User: What surface of the target, a cytochrome c domain-containing protein, does this nanobody cover?
Target: MRQLLASLAITLGAVGTVHADMQSDADAAAGKEKAQACAACHGPTGVGIGPIFPNLAGQHAPYLARQIIDIRDGDRAVPQMVGQLDDYTDQDAWNVAAWFASQEPVVGQADPDQQLLERGKELYRAGDLAKGVPACSACHSPNGGGIGSAGYPALSGQHAEYIVTSLQAFAAGDRSNDLNGMMSDIASRMSDEDMEAVGNYVQGLH
Starting nanobody: EVQLVESGGGVVQPGGSLRLSCVASRITISREFMAWYRQTPGNQRDWLATINDEGSTYYADSVKGRFTVSRDNAKNTVYLQMNSLRPEDTALYYCRDPLKNYWGQGTLVTVSS

A model of the two together, with the target as the first chain:
């Protein structure tokens, strides 16, 4: 009994000191300093300086950290970012993600074209049963805020051009870092017109 | 092959001014995003300023109000006007096309007390 109690105390002590949650350890101030170079494209607070550079401000830290790591490791090809992340540790990625996640989200505006807006709203809220496209809101939420703990990015206020380009990359297999091929399968069922409509809708979503 | 060539670096006293130039060849900068960075030994490259494809400008807090980025499309050249220079501005200065990920070779600025 005393040897079992001593063994249990050692294992309880080891369990009590084991902590591997990089998100809870993230240091946003260190992330801000490490991310200084990102501002050339993503702006000083994560507001993209052009429609091809995604907004990062207010995006969920788990999504951002995963994208930084995937781009660093070559699992997501982004030619503009080659060499930028080579020296990043995994903790650096989480620190940078925490910094951008803490920034004020962008409020965008959609093109007011009625047919484009109505098609985008239909796709986002209900999908397209005939094409097998599920409702985008089932994962990205009704207001486009995403689900941070699930790794589903916020889409509200994102540049429509970035959304279209991303969906096209998923459909073509040029981007394949999605969990279980989920976005690749969905995007492959969408027409270019569908992608434009939903990209426009989410740019104005809030 | 695309080349970005910086010039205009040199030695200047504190409080002085310099204008750096970045001449692009085999790429037309009027449709590009262009950025300035600097680097001291042993440190990462620090972003300073960007001019976007529409002419809007963005600045790091450390240089805002002292540095100005501009573009002359006829000369295919981007400028960094640096005013009120301080010893901590001593660095190797680079221009970059962040969309295409092209870098210049750098021009040295020394601000000596």
């Amino acid at each position: 009994m005393r040897q079992l109690l001593a063994s249990l105390a050692i294992t309880l002590g080891a369990v009590g000191t084991v902590h591997a949650d990089m998100q809870s350890d993230a240091d946003a101030a260190a992330g801000k300093e490490k991310a200084q170079a990102c501002a050339a494209c993503h702006g000083p607070t994560g507001v993209g300086i052009g429609p091809i550079f995604p907004n990062l401000a207010g995006q969920h830290a788990p999504y951002l950290a995963r994208q930084i790591i995937d781009i660093r490791d070559g699992d997501r090809a982004v030619p503009q970012m080659v060499g930028q992340l080579d020296d990043y540790t995994d903790q650096d990625a989480w620190n940078v993600a925490a910094w951008f996640a803490s920034q004020e989200p962008v409020v965008g505006q959609a093109d007011p074209d009625q047919q484009l807006l109505e098609r985008g709203k239909e796709l986002y809220r209900a999908g397209d049963l005939a094409k097998g496209v599920p409702a985008c809101s089932a994962c990205h939420s009704p207001n486009g805020g995403g689900i941070g703990s699930a790794g589903y990015p916020a889409l509200s206020g994102q540049h429509a051009e970035y959304i279209v380009t991303s969906l096209q990359a998923f459909a073509a297999g040029d981007r394949s870092n999605d969990l279980n091929g989920m976005m690749s399968d969905i995007a492959s069922r969408m027409s270019d017109e569908d992608m434009e409509a939903v990209g426009n809708y989410v740019q104005g979503l809030h | 092959e695309v080349q970005l060539v910086e010039s205009g670096g040199g030695v200047v006293q504190p409080g002085g001014s310099l204008r750096l130039s970045c001449v692009a060849s085999r790429i037309t900068i009027s449709r590009e995003f262009m950025a300035w960075y600097r680097q001291t030994p042993g440190n990462q490259r620090d972003w300073l300023a960007t001019i976007n494809d529409e002419g809007s400008t963005y600045y790091a807090d450390s240089v805002k109000g002292r540095f100005t980025v501009s573009r002359d499309n006829a000369k295919n050249t981007v400028y960094l006007q640096m005013n009120s220079l301080r010893p901590e501005d001593t660095a190797l200065y680079y221009c970059r096309d962040p969309l295409k990920n092209y870098w210049g070779q750098g021009t040295l600025v020394t601000v000596s007390s």

Model: It covers a helical stretch around target Ala40 and Cys41, a loop from Ile49 to Phe53, and a segment around Gln80. Numbering is sequential along each chain, not by an antibody scheme. All structures and outcomes here are computed, so real binding may differ.

User: The first round swaps tyrosine 58 to isoleucine and proline 98 to leucine. What happens?

Model: The pair is a predicted gain and becomes the parent. In CDR2, Ile58 rests against target Ile49, as tyrosine does. In CDR3, Leu98 keeps proline's contact with target Cys41 and also reaches Ala40, which may improve the hydrophobic fit. Framework contacts shift too, so neither swap can take sole credit.

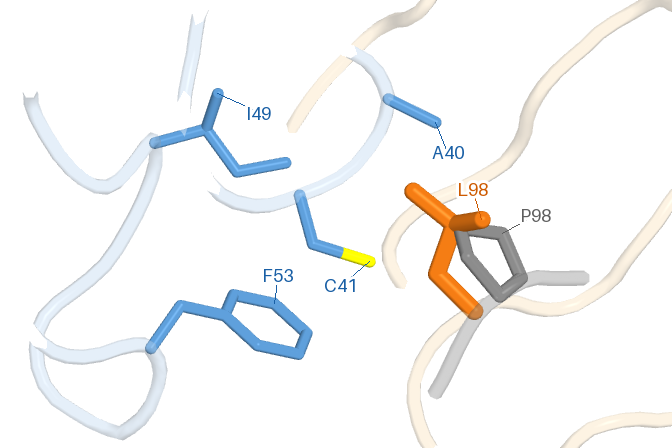
Proline 98 to leucine, with the old side chain gray, the new one orange, and target Ala40, Cys41, Ile49 and Phe53 blue. Each close-up shows one of several predicted models, with close polar atoms joined by dashes; a bond that most other predictions lack is treated as absent in the text.

User: What about leucine 98 to glutamate?

Model: It is predicted to be very damaging. Leucine's contacts with target Ala40 and Cys41 give way to no reliable binding arrangement. Burying a charge against those nonpolar side chains is probably costly.

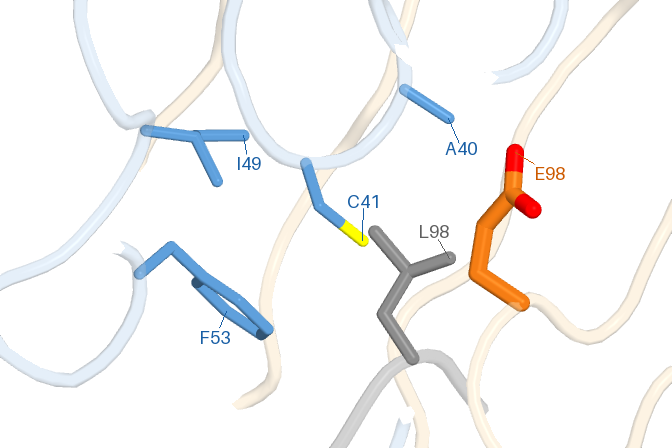
Leucine 98 to glutamate, near target Ala40 and Cys41.

User: And phenylalanine 33 to isoleucine, threonine 50 to valine, leucine 98 to tryptophan and asparagine 101 to serine?

Model: That is a much poorer predicted binder, with no dependable placement. In the parent, Phe33 of CDR1 covers target Ile49, Gly50 and Phe53, while Thr50 and Asn101 hydrogen-bond to the backbone of target Ala40 and Val82, respectively. Valine lacks threonine's hydroxyl and tryptophan may crowd the leucine site, but the causes cannot be separated.

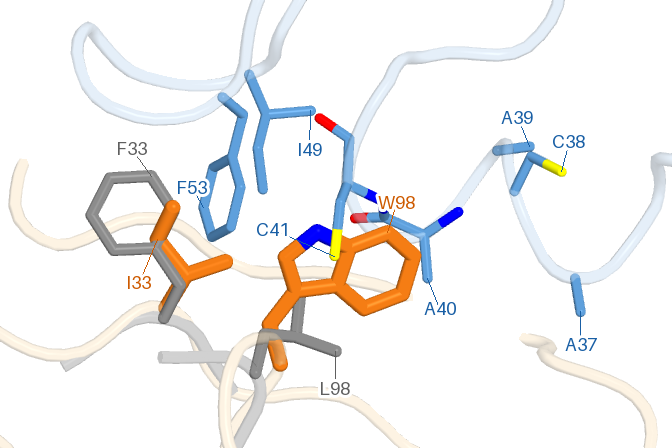
Leucine 98 to tryptophan and phenylalanine 33 to isoleucine, overlaid on the parent's pose near target Ala40, Cys41, Ile49 and Phe53.

User: How do arginine 96 to asparagine and leucine 98 to alanine fare?

Model: They bring a large predicted loss, and the complex becomes uncertain. The parent's Arg96, in CDR3, hydrogen-bonds to the backbone of target Gln80. Both replacements are shorter and may fall short of their partners.

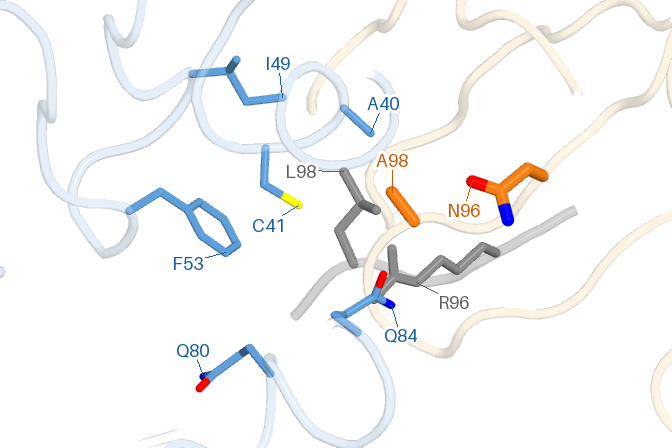
Leucine 98 to alanine and arginine 96 to asparagine, near target Ala40, Cys41 and Gln80.

User: Asparagine 52 to serine with arginine 96 to tyrosine?

Model: This variant is predicted to bind far more weakly. In CDR2, Asn52's hydrogen bond to the backbone of target Ile49 becomes simple packing. Tyr96 only grazes target Gln84, forfeiting the Gln80 bond, and binder Leu99 and Asn101 lose their bonds to that segment too. Arginine may help hold the whole loop there.

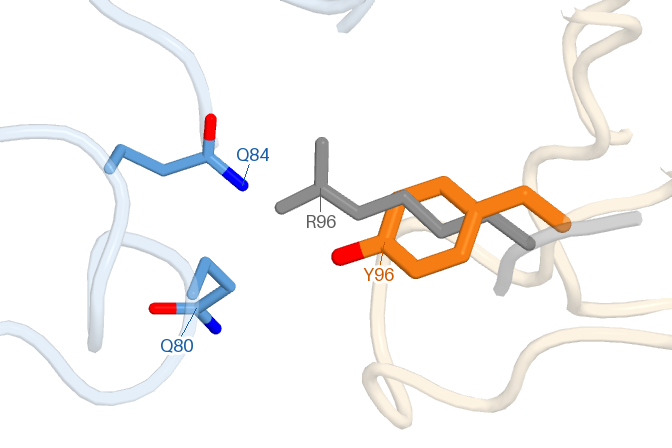
Arginine 96 to tyrosine, near target Gln80 and Gln84.

User: Suppose we swap asparagine 52 to aspartate, arginine 96 to histidine, leucine 98 to phenylalanine and asparagine 101 to proline.

Model: That is expected to hurt badly. No trustworthy pose emerges. The swaps alter the leucine contact and three hydrogen-bonding residues at once, and proline cannot donate a hydrogen bond, so several explanations are possible.

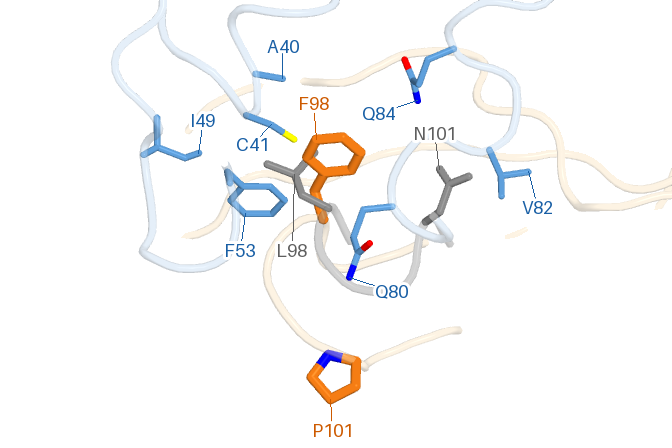
Leucine 98 to phenylalanine and asparagine 101 to proline, near target Ala40, Cys41 and Val82.

User: What of phenylalanine 33 to isoleucine with arginine 96 to asparagine?

Model: The result is a poorer predicted binder. Ile33 keeps target Phe53 but gives up Ile49 and Gly50, and Asn96 has no lasting contact in place of the Gln80 bond. A broad ring and a long hydrogen-bond donor seem to suit these sites better.

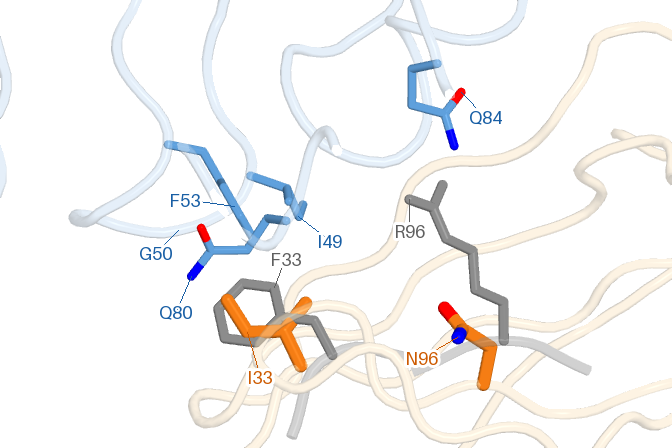
Phenylalanine 33 to isoleucine and arginine 96 to asparagine, near target Ile49, Gly50, Phe53 and Gln80.

User: How about phenylalanine 33 to tyrosine, threonine 50 to serine, glutamate 54 to lysine and serine 56 to glutamate?

Model: The set is predicted to be advantageous and becomes the parent. Tyr33 covers the same target residues as phenylalanine, and Ser50 keeps a hydroxyl and the bond to target Ala40. CDR2 positions 54 and 56 make no steady contact before or after. The contacts do not explain the gain.

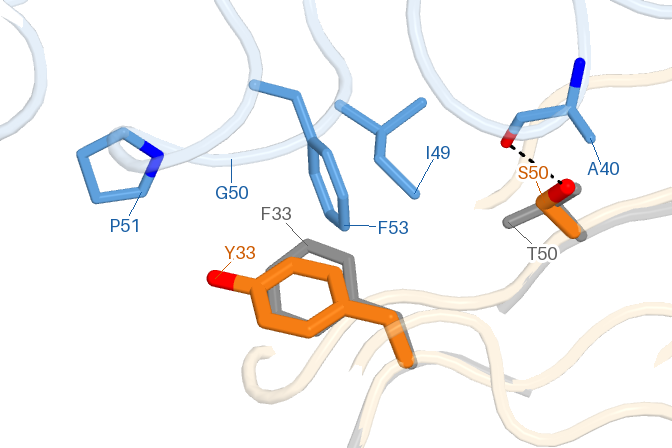
Phenylalanine 33 to tyrosine and threonine 50 to serine, near target Ala40, Ile49, Gly50 and Phe53.

User: And asparagine 52 to threonine alone?

Model: It is predicted to bind more tightly and is carried forward. Thr52 gives up the hydrogen bond to target Ile49 and only brushes it. In the framework, however, Tyr37 gains contact with target Ala40, and Trp47's backbone bonds to target Gln36. The compact side chain may let the nanobody settle better against the helix.

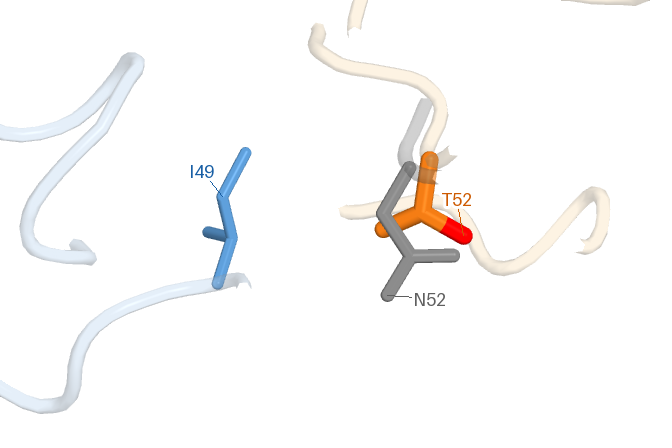
Asparagine 52 to threonine, beside target Ile49.

User: What follows from leucine 98 to glycine and asparagine 101 to histidine?

Model: A large predicted loss, with no convincing complex. Glycine has no side chain to lay against target Ala40 and Cys41. Histidine may not reproduce Asn101's bonds, which in this parent reach the backbone of both target Pro79 and Val82. Either swap could be responsible.

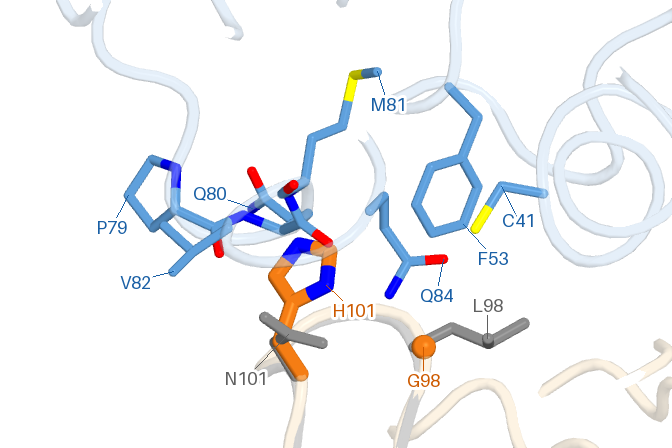
Asparagine 101 to histidine and leucine 98 to glycine, overlaid on the parent's pose near target Cys41, Pro79 and Val82.

User: Serine 50 to arginine?

Model: This is predicted to be strongly damaging. Arg50 lies against target Ala40 and Ile49, but serine's hydrogen bond disappears, as does binder Tyr37's contact with Ala40. The site seems to suit a small hydroxyl better than a long, charged chain.

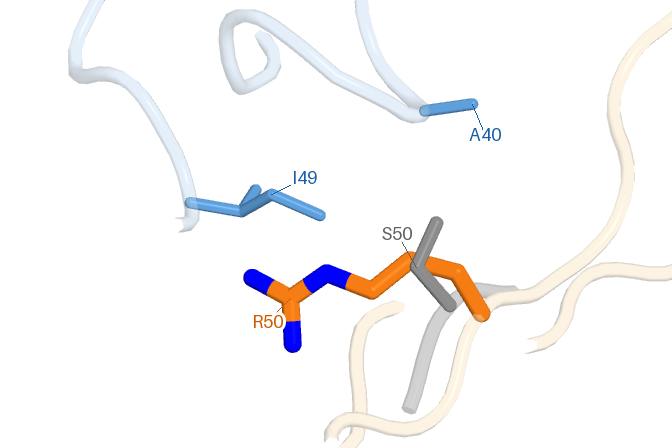
Serine 50 to arginine, beside target Ala40 and Ile49.

User: What do threonine 52 to leucine and isoleucine 58 to leucine do?

Model: They are expected to hurt. Leu52 leans more fully on target Ile49 than threonine does, while Leu58 nearly loses touch with it. Binder Ser50 also loses its bond to target Ala40, suggesting that the new shapes displace CDR2.

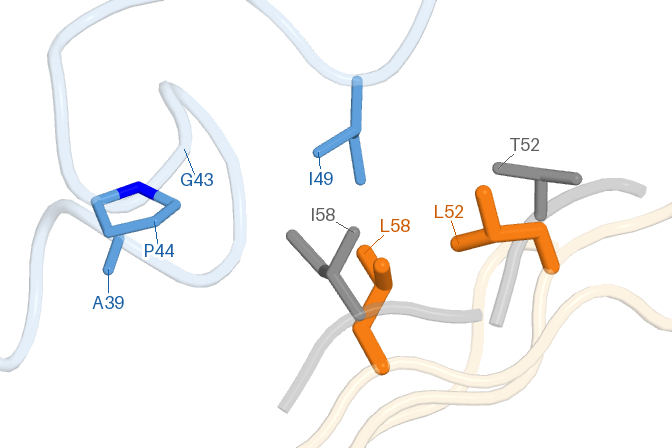
Isoleucine 58 to leucine and threonine 52 to leucine, around target Ile49.

User: And asparagine 101 to valine?

Model: It is predicted to bind more weakly. Valine still rests on target Gln80, but the bonds to Pro79 and Val82 go, along with the Tyr37 and Trp47 contacts gained with Thr52. Similar size apparently cannot replace the amide's hydrogen bonding.

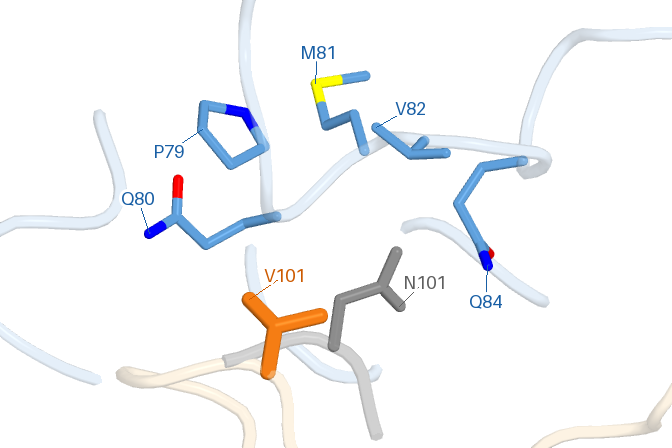
Asparagine 101 to valine, near target Pro79, Gln80 and Val82.

User: What if we swap leucine 98 to proline, the starting residue?

Model: That gives a much poorer predicted binder. Proline keeps target Cys41 but loses Ala40, and binder Leu99 loses its backbone bond to target Gln80. A new contact between binder Ile58 and target Pro44 does not compensate. This suggests that leucine contributes to the first round's gain, though the parent differs.

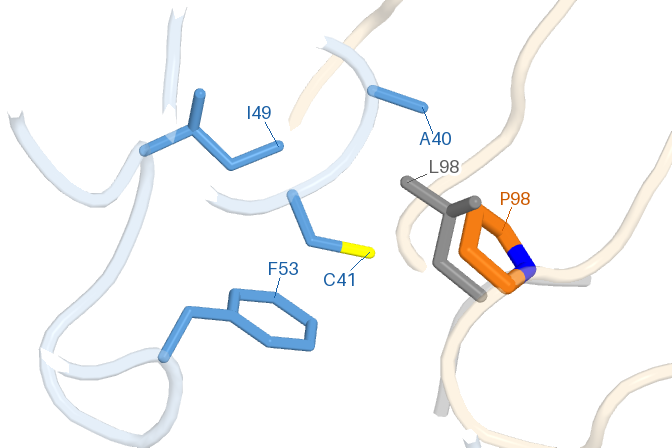
Leucine 98 to proline, near target Ala40 and Cys41.

User: How about tyrosine 33 to valine, alanine 35 to tyrosine, leucine 99 to lysine and asparagine 101 to alanine?

Model: These are expected to hurt severely. No reliable pose remains. The parent's Tyr33 and Leu99 both meet target Phe53, which a small valine and a charged lysine may cover poorly. Tyrosine could be crowded where Ala35, in CDR1, skims target Ala40, and Ala101 lacks the amide. No single swap can be blamed.

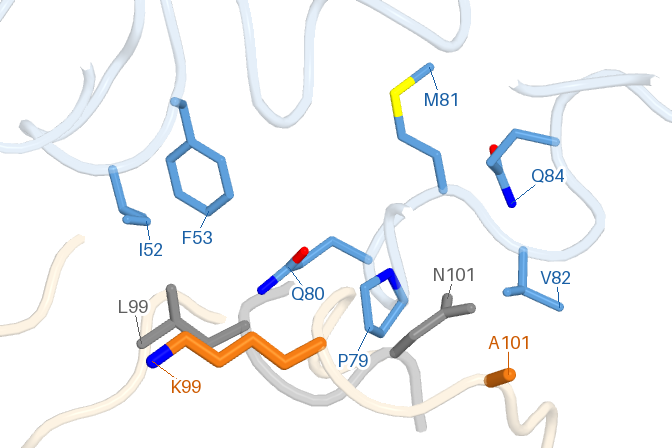
Asparagine 101 to alanine and leucine 99 to lysine, overlaid on the parent's pose near target Phe53, Pro79, Gln80 and Val82.

User: And tyrosine 33 to isoleucine, alanine 35 to glycine, leucine 99 to histidine and asparagine 101 to aspartate?

Model: Together they are a large predicted loss. Ile33 keeps target Ile49 and Phe53 but misses Gly50, and Gly35 loses the light touch on Ala40. His99 trades target Phe53 and Gln80 for Ile52. Asp101 only grazes target Pro79 and loses both hydrogen bonds, plausibly because a carboxylate cannot donate to backbone carbonyls.

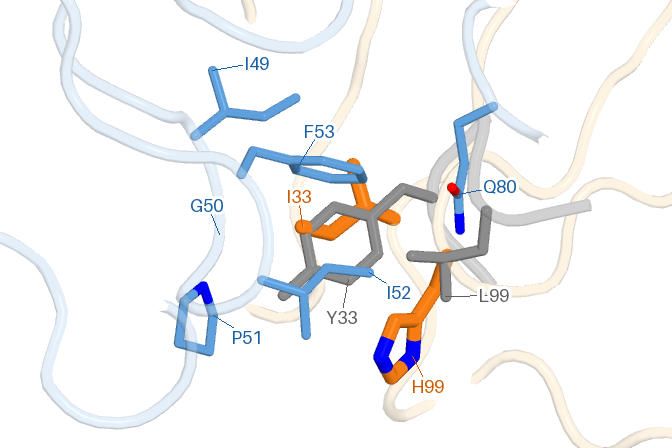
Tyrosine 33 to isoleucine and leucine 99 to histidine, near target Ile49, Gly50, Ile52, Phe53 and Gln80.

User: Which design is best overall?

Model: The parent formed by asparagine 52 to threonine, which also carries Tyr33, Ser50, Lys54, Glu56, Ile58 and Leu98. It is a far better predicted binder than the start, with a confidently modelled interface.
Final nanobody: EVQLVESGGGVVQPGGSLRLSCVASRITISREYMAWYRQTPGNQRDWLASITDKGETIYADSVKGRFTVSRDNAKNTVYLQMNSLRPEDTALYYCRDLLKNYWGQGTLVTVSS

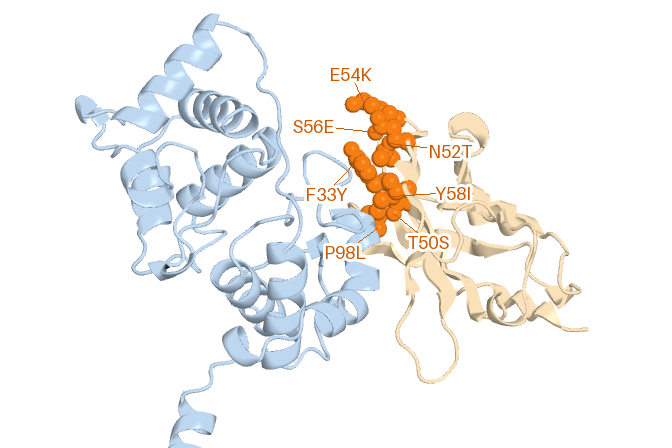
The whole final complex, with the target pale blue, the binder pale orange and side chains that differ from the start as orange spheres.

User: What does this target want from a binder?

Model: The predictions favor nonpolar packing alongside hydrogen bonds to the target's backbone. Binder Leu98 covers target Ala40 and Cys41, while an aromatic ring at 33, Ile58 and Leu99 cover the Ile49 to Phe53 loop. A small hydroxyl at 50 bonds to target Ala40, and Arg96, Asn101 and Leu99's backbone hold the Pro79 to Val82 segment. Compact Thr52 is favored over asparagine, and framework Tyr37 and Trp47 meet the helix.

They disfavor glutamate or proline at 98, arginine at 50 and valine at 101. Replacing Arg96 or Leu99, or losing the ring at 33, also looks unfavorable, though those swaps appear only in combination with others.